# Mutating a nanobody against a Brevibacillus DUF1934 protein

The target is a DUF1934 domain-containing protein from Brevibacillus, possibly a single domain of it. The site is a surface of β-strands and adjoining loops that mixes hydrophobic side chains with histidines and charged residues.

Target sequence: MQEVQVELTSRHKMYDEWQEDTHQYLGCCTQKGSDWYLTYKEQMEGAGEVNTVWKFSQQSISLLRQGAIQTKQRFQKGETDRTTYHSPHGIFSMEINVYKMKRNDENERPSVIQISYQLWLNEQYAGDHEISLQISWQ

Starting nanobody (VHH) sequence: EVQLQASGGGLVQAGGSLRLSCAASRSGFRPYMMGWYRQAPGKQRELVASITVYGITNYPDSVKGRFAISRDNAENTVYLQMNSLKPEDTAVYYCNTSQGLGDFFWGQGTQVTVSS

In silico complex, binder last:
Amino acid sequence: MQEVQVELTSRHKMYDEWQEDTHQYLGCCTQKGSDWYLTYKEQMEGAGEVNTVWKFSQQSISLLRQGAIQTKQRFQKGETDRTTYHSPHGIFSMEINVYKMKRNDENERPSVIQISYQLWLNEQYAGDHEISLQISWQ
Amino acid sequence: EVQLQASGGGLVQAGGSLRLSCAASRSGFRPYMMGWYRQAPGKQRELVASITVYGITNYPDSVKGRFAISRDNAENTVYLQMNSLKPEDTAVYYCNTSQGLGDFFWGQGTQVTVSS
Repeated sequence: MQEVQVELTSRHKMYDEWQEDTHQYLGCCTQKGSDWYLTYKEQMEGAGEVNTVWKFSQQSISLLRQGAIQTKQRFQKGETDRTTYHSPHGIFSMEINVYKMKRNDENERPSVIQISYQLWLNEQYAGDHEISLQISWQ
Repeated sequence: EVQLQASGGGLVQAGGSLRLSCAASRSGFRPYMMGWYRQAPGKQRELVASITVYGITNYPDSVKGRFAISRDNAENTVYLQMNSLKPEDTAVYYCNTSQGLGDFFWGQGTQVTVSS
């Protein structure tokens, strides 16, 4: 288990304009076989704590969030993932279609992950979204 | 910093209607999610309605069909139309926004009182 610095940038496109949020976390990374796990905690003002786990596999990336947000999402290029998203704003059926996914490793460890996907909530188009995750190893 | 101002509360008889509004006062801020919550004395704050920037809504069963959320994206303003009001709807109503799927900003509440 190794401590890392995590920078998560989330973007969504609204009226041809991108809106983005960037957050920084202190996280921990662990390798199990060929898979890497990144864990960190998110503090959401007014809503509470979220325990977040990323799993980086060779062909897919999984995201599990538990707490004020509850969801399990799988990102794999060219595949549609369907899940339930529980949030302070309600429960949504969530569908994602990943159309771009990049992963760069440093010294055989995940370092930069970029995921671009289309989102549907309750079967209605909810925009283009991008996630950029930067892991700084010490 | 995002400031939220909820307004439109008041006293109304059962069966009546009220319309609440809440504007986010920050230039360039364009929230992805907006929502309404309520808290009655001695109870937990509960979701009443939410809406995405694309107009996707969510309601709990307790208000579905009676309440309608809407938003004006140009004014960063969210509205709650409350019809067929019941004494059980008496509460302080709060608005909330999030810029992404995880960030939350709360406004000050407005009192709604429904008399029998």

All structures and binding outcomes here are computational estimates, and none has been measured. Residues are numbered sequentially along each chain, not by an antibody scheme.

In the starting model, the nanobody's CDR1 loop lies by target His12 and Met14, CDR2 by target Leu121 and Ala126, and CDR3 by target Asp21 and Tyr85. All three loops and part of the framework meet around target His89. Each step mutates the current lead, the best nanobody so far, and is compared with it.

## CDR3 and its CDR1 neighbors

Step 1 combines Gly35→Leu in CDR1 with Leu101→Met in CDR3. Gly35 only grazes target His89, while the Leu101 backbone hydrogen-bonds to target Tyr85. Predicted affinity decreases sharply, and the starting design stays. The variant has no reliable bound structure. A leucine may not fit where glycine sits, but neither mutation can be blamed individually.

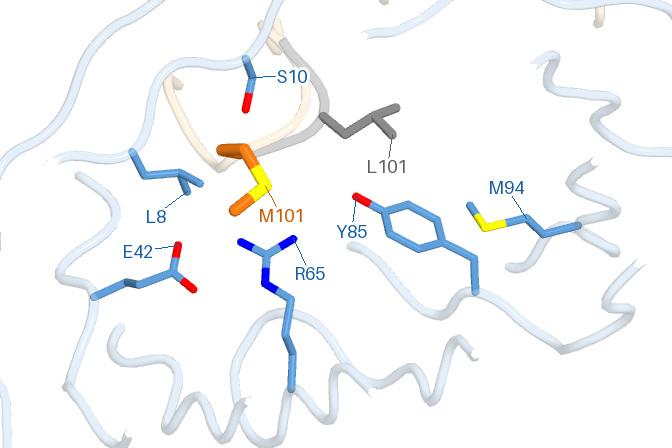
Leu101→Met, overlaid on the earlier pose, with the old side chain gray, the new one orange, and target residues including Leu8, Arg65 and Tyr85 blue. The close-ups each come from a single predicted structure, whose polar contacts are dashed; the discussion ignores those that don't recur across predictions.

Step 2 is Gly100→Leu, at a CDR3 residue whose backbone hydrogen-bonds to target Asp21. The mutation is predicted to boost binding and enters the current lead. Leu100 rests against target Tyr85, and its backbone bonds to that residue instead. Binder Trp106 gains a hydrogen bond to the target Gly46 backbone, and binder Asp103 no longer sits close to the like charge of target Asp21. Both hydrophobic burial and a repositioned loop may contribute.

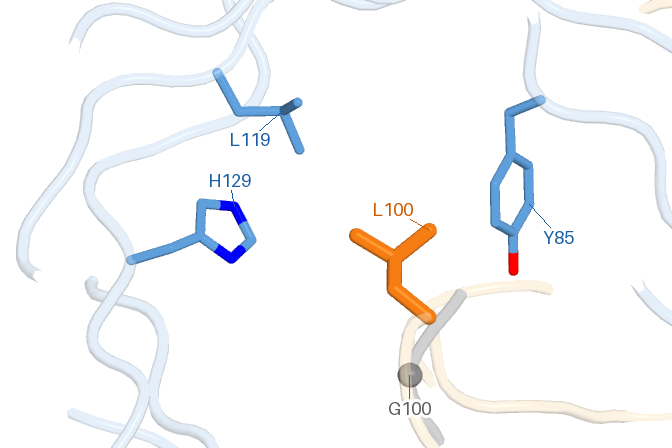
Gly100→Leu near target Tyr85, Leu119 and His129, with the old binder overlaid on the new pose.

Step 3 makes Tyr32→Phe in CDR1. The tyrosine lies against target His12 and His129 and hydrogen-bonds to the target Ala126 backbone. Computed binding is essentially unchanged, so the current lead keeps tyrosine. Phe32 retains both histidine contacts and trades the hydrogen bond for packing against target Leu121 and Ala126, apparently an even exchange.

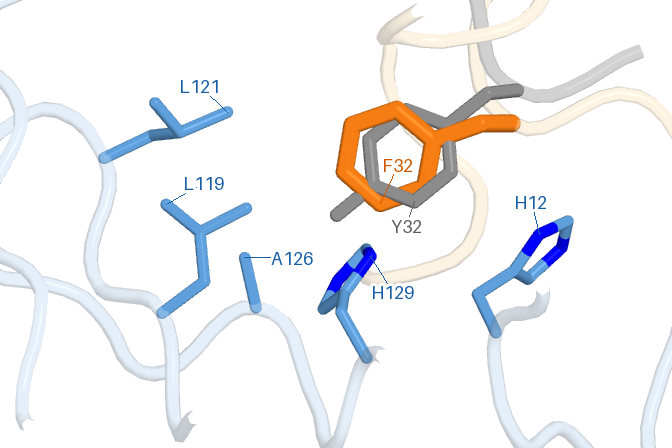
Tyr32→Phe among target His12, Leu121, Ala126 and His129.

Step 4 pairs Ser98→Phe with Gly102→Tyr in CDR3. Ser98 hydrogen-bonds to target His89, and Gly102 lightly brushes target His23 and Met44. The pair is strongly disfavored by the calculation and is dropped. No dependable pose emerges. Two aromatic rings may overcrowd the loop, though their separate effects are unknown.

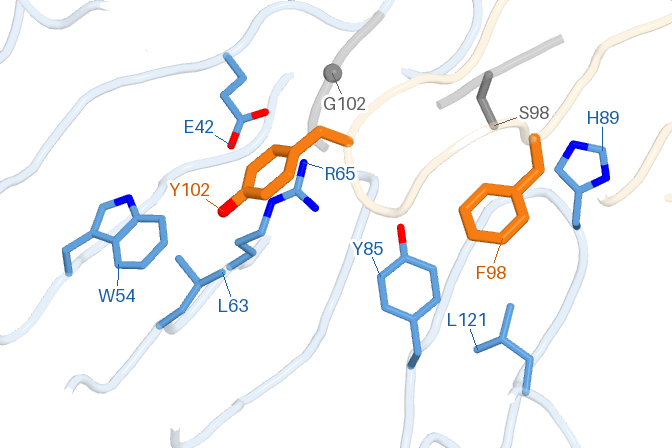
Ser98→Phe and Gly102→Tyr, with target residues including Arg65, Tyr85 and His89.

Step 5 introduces Asp103→Leu, where the CDR3 aspartate has only marginal contact with target His23. The variant scores level with the current lead and is not kept. Leu103 leans on target Asp21 and His23, but these polar partners probably offer a hydrophobic side chain little reward.

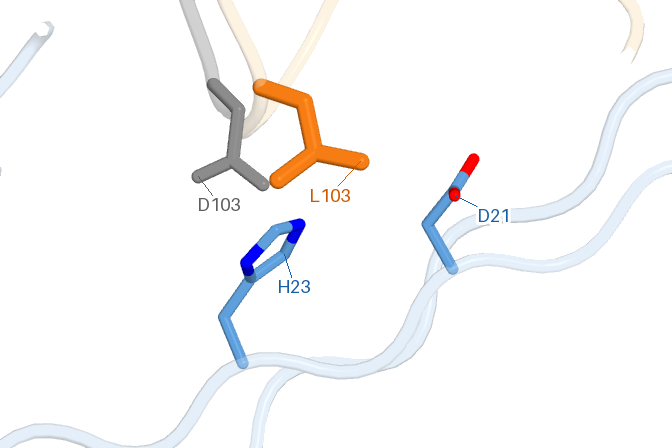
Asp103→Leu beside target Asp21 and His23.

## Around target Tyr85 and His89

Step 6 is Leu100→Gln, replacing the residue that meets target Tyr85 through packing and a backbone hydrogen bond. Predicted affinity holds steady, and leucine stays. Gln100 hydrogen-bonds to target Ser10 and His129 and touches target His12. Glutamine seems long enough to reach polar partners that make up for the lost contacts.

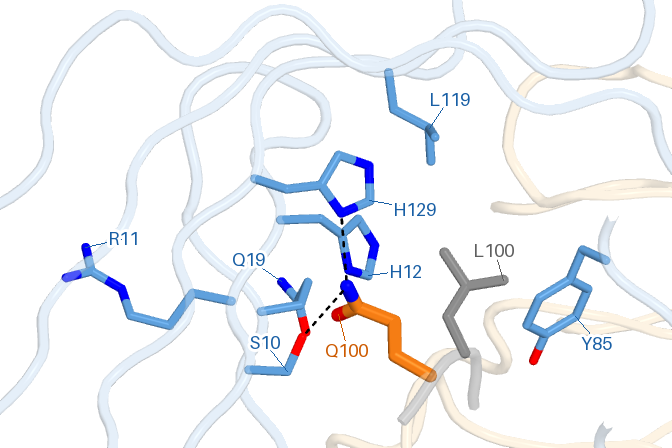
Leu100→Gln with target Ser10, His12, Tyr85 and His129.

Step 7 changes the same leucine, seated against target Tyr85, by Leu100→Ile. Computed binding goes down, and the mutation is discarded. Ile100 only skims target Arg65, Tyr85, Leu119 and His129, and the backbone hydrogen bond is gone. The two isomers are similarly hydrophobic, so shape is the likely cause: isoleucine branches at the β-carbon, right beside the backbone.

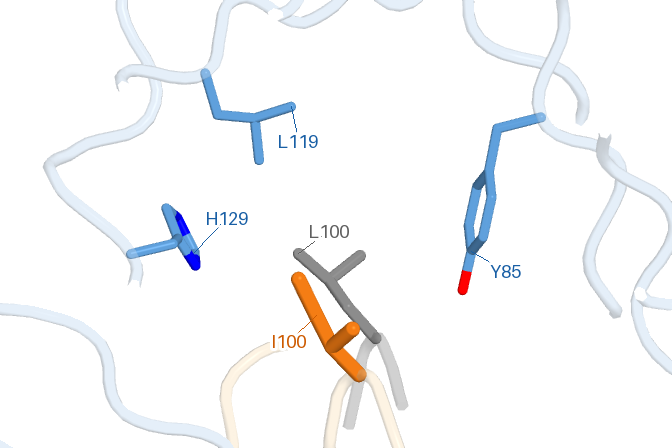
Leu100→Ile near target Tyr85, Leu119 and His129.

Step 8 makes Ser50→Thr in CDR2, where serine touches target His89 and hydrogen-bonds to its backbone. The variant scores below the current lead, which keeps serine. Thr50 makes the same contacts, so they do not explain the difference.

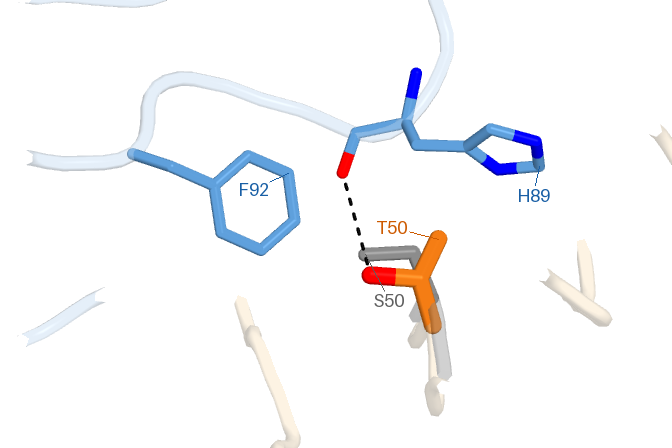
Ser50→Thr beside target His89 and Phe92.

Step 9 joins Tyr32→Phe with Leu100→Gly. Tyr32 contacts target His12, Ala126 and His129, and Leu100 engages target Tyr85. Together the mutations are predicted to diminish binding, and the pair is set aside. Phe32 packs as in step 3, whereas Gly100 has no lasting contact, and binder Ser98 and Trp106 lose hydrogen bonds to the target. Because Tyr32→Phe alone is neutral on this same lead, the glycine is the probable cause.

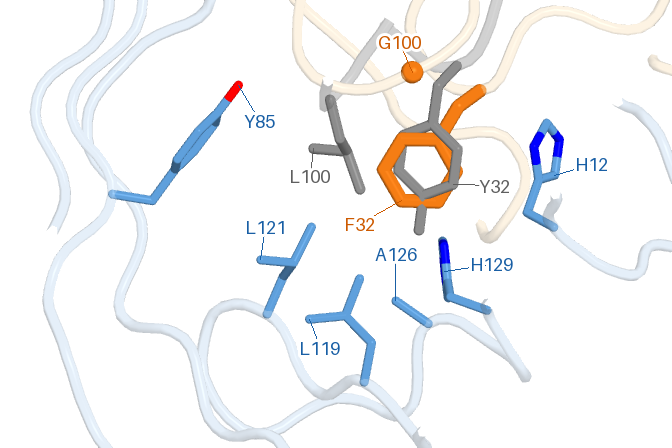
Tyr32→Phe and Leu100→Gly with target His12, Tyr85, Ala126 and His129.

Step 10, Leu100→Ser, puts a small polar residue in place of the leucine against target Tyr85. Predicted affinity decreases, so leucine remains. Ser100 hydrogen-bonds to target Asp21 through both side chain and backbone, recalling the starting glycine's arrangement. These bonds apparently do not replace what a longer side chain provides.

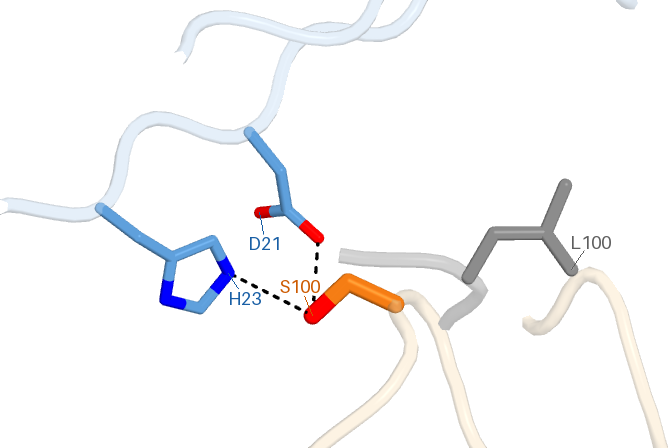
Leu100→Ser near target Asp21 and His23, with the old binder overlaid on the new pose.

## CDR2 and the middle of CDR3

Step 11 brings Val53→Ala and Asn58→Ser into CDR2. Val53 contacts target Met14, and Asn58 hydrogen-bonds to the target Ile91 backbone. Computed binding goes up, and both mutations join the current lead. Ala53 still reaches target Met14, while Ser58 gives up the hydrogen bond and lies against target Phe92. Binder Asn73 also gains contact with target Met14, and binder Trp106 exchanges its bond to target Gly46 for packing with target Glu45. Smaller side chains may let CDR2 settle more comfortably, but the credit belongs to the pair.

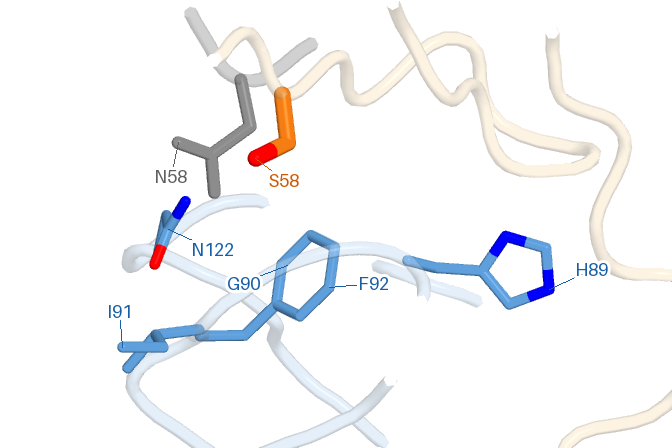
Asn58→Ser with target His89, Gly90, Ile91 and Phe92.

Step 12 is Gln99→Lys in CDR3. The glutamine hydrogen-bonds to target His12 and lies against target Asp21. The calculation disfavors the mutation, and glutamine is retained. Lys99 forms a salt bridge with target Asp21, but the bond to target His12 disappears, as do the contacts of binder Tyr32, Ile56 and Asn73 with target His129, Ala126 and Met14, respectively. The charge pair seems not to repay these scattered losses.

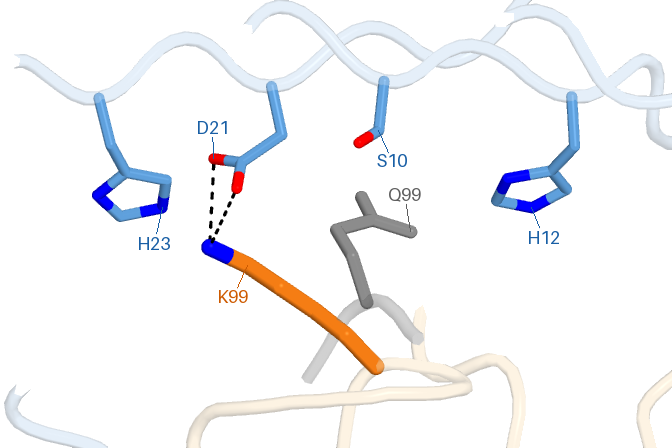
Gln99→Lys among target Ser10, His12, Asp21 and His23.

Step 13 combines Tyr54→Ile in CDR2 with Gly102→Thr in CDR3. Tyr54 hydrogen-bonds to the target Lys13 backbone and covers target Tyr125, Ala126 and Gly127, while Gly102 just reaches target His23 and Met44. The variant scores far below the current lead and is rejected. It cannot be placed on the target with confidence. Loss of the tyrosine's ring and hydroxyl could be responsible, as could loss of the flexible glycine, which step 4 also replaces.

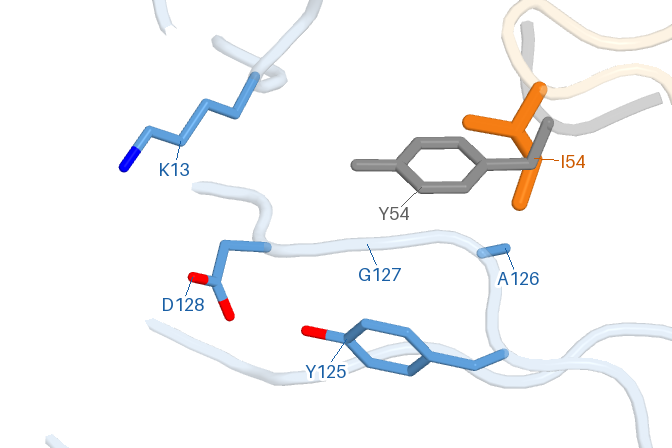
Tyr54→Ile near target Lys13, Tyr125, Ala126 and Gly127.

## CDR1 and CDR3 along the target's strands

Step 14 makes Pro31→Leu in CDR1, where proline has only glancing contact with target His12 and Met14. The mutation is predicted to diminish binding and is not carried forward. Leu31 finds no stable partner, and binder Trp106 loses contact with target Glu45. Proline's value may lie in shaping the loop.

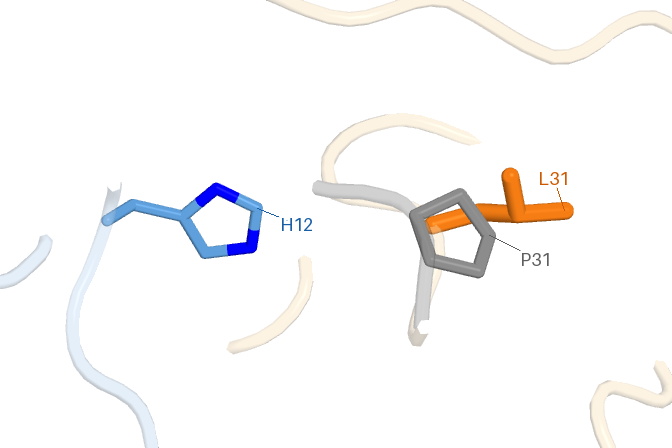
Pro31→Leu beside target His12.

Step 15 is Arg30→Lys in CDR1. The arginine runs along target Met14 and Gln19, and its backbone hydrogen-bonds to target His12. Predicted affinity is about the same, and arginine stays. Lys30 reproduces these contacts, suggesting that either long, positively charged side chain serves.

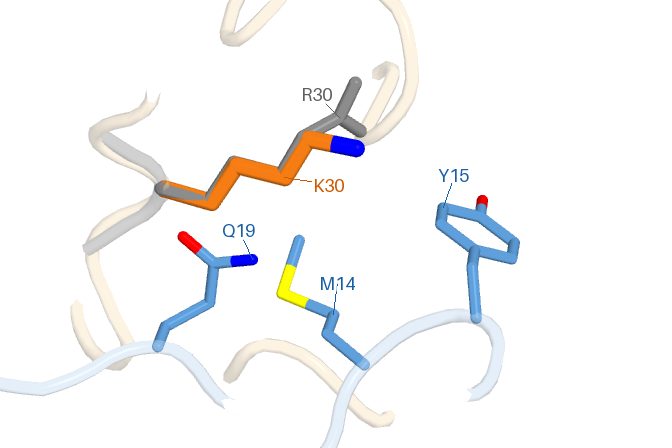
Arg30→Lys with target Met14, Tyr15 and Gln19.

Step 16 applies Leu100→Gly alone. In the current lead, Leu100 rests on target Tyr85, and its backbone hydrogen-bonds to target Arg65 and Tyr85. Computed binding goes down steeply, so leucine is kept. Gly100 has only a faint contact with target His12, and neighboring binder Leu101 loses its packing against target Arg65 and Ile131. Leu100 thus appears to position its neighbor as well as make contacts of its own.

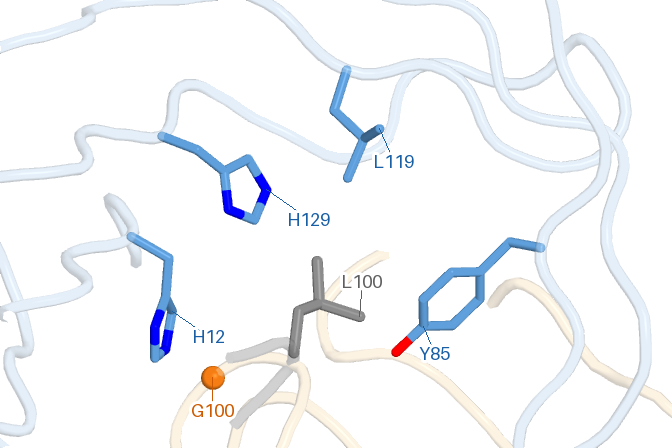
Leu100→Gly near target His12, Tyr85, Leu119 and His129.

Step 17 couples Phe29→Tyr with Tyr32→Phe in CDR1. Phe29 scarcely reaches target Gln19, while Tyr32 lies against target His12, Ala126 and His129 and bonds to the backbone of that alanine. The pair is favored by the calculation and enters the current lead. Tyr29 has no persistent target contact, and Phe32 again exchanges its hydrogen bond for contact with target Leu121. Since Tyr32→Phe alone is neutral on an earlier lead, the gain may depend on Tyr29 or on the changed background. The contacts do not settle which.

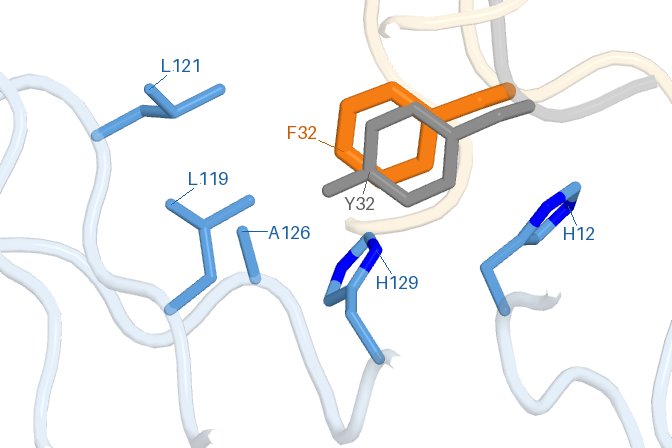
Tyr32→Phe with target His12, Leu119, Leu121, Ala126 and His129.

Step 18 is Leu101→Phe in CDR3. The leucine contacts target Ser10, Arg65 and Ile131, with a backbone hydrogen bond to that serine. Predicted affinity increases, and the variant becomes the current lead. Phe101 keeps those packing partners and adds target Leu8 and Leu63, while its backbone now bonds to target His23. Binder Asp103 and Phe104 gain hydrogen bonds to the target Glu45 backbone as binder Trp106 loses contact with that residue. The larger ring probably fills a mostly hydrophobic patch more completely, and the shifted loop contacts may also help.

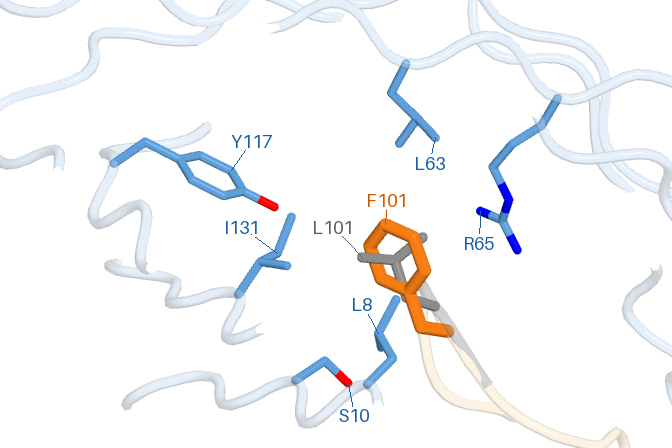
Leu101→Phe among target Leu8, Ser10, Leu63, Arg65 and Ile131.

## The whole interface

The best design overall is the lead from step 18, carrying Phe29→Tyr, Tyr32→Phe, Val53→Ala, Asn58→Ser, Gly100→Leu and Leu101→Phe. Its computed binding is far above that of the starting nanobody, and its interface is predicted with confidence.

Final nanobody sequence: EVQLQASGGGLVQAGGSLRLSCAASRSGYRPFMMGWYRQAPGKQRELVASITAYGITSYPDSVKGRFAISRDNAENTVYLQMNSLKPEDTAVYYCNTSQLFGDFFWGQGTQVTVSS

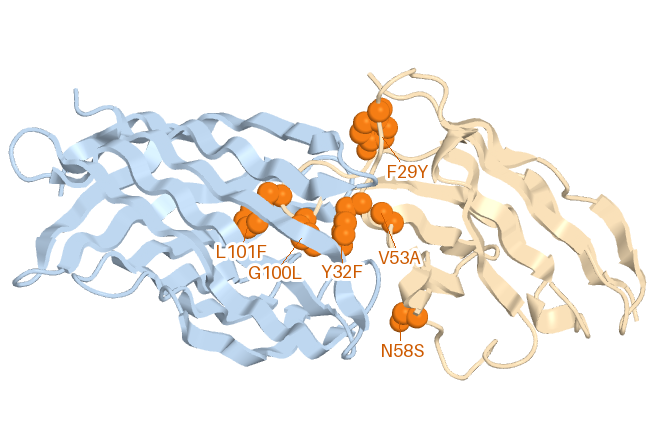
The whole final complex, with the target pale blue, the binder pale orange, and side chains that differ from the start as orange spheres.

The predictions favor a binder whose CDR3 sets two sizeable side chains against the target's strands. Position 100 suits leucine against target Tyr85, with glutamine comparable through different contacts, which suggests a need for length without β-branching. Glycine, serine and isoleucine are all disfavored there. Position 101 favors phenylalanine over leucine in the patch formed by target Leu8, Leu63 and Ile131.

In CDR1, the calculations accept either tyrosine or phenylalanine at position 32, against target His12 and His129, and favor Phe32 together with Tyr29. Position 30 takes arginine or lysine, and position 31 prefers proline to leucine. In CDR2, the small Ala53 and Ser58 are favored as a pair, and serine is preferred to threonine at position 50. Binder Met33, Tyr37, Leu47 and Phe104 surround the target's His89 loop in both the starting and final models, though no step tests them.

The predictions argue for caution in adding bulk at binder Gly35, Ser98 or Gly102, or in removing the Tyr54 ring, although each is seen only within a double mutation. They also discourage lysine at position 99 despite its salt bridge. On this surface, a new polar bond to target Asp21 is not favored when it comes with a loss of packing.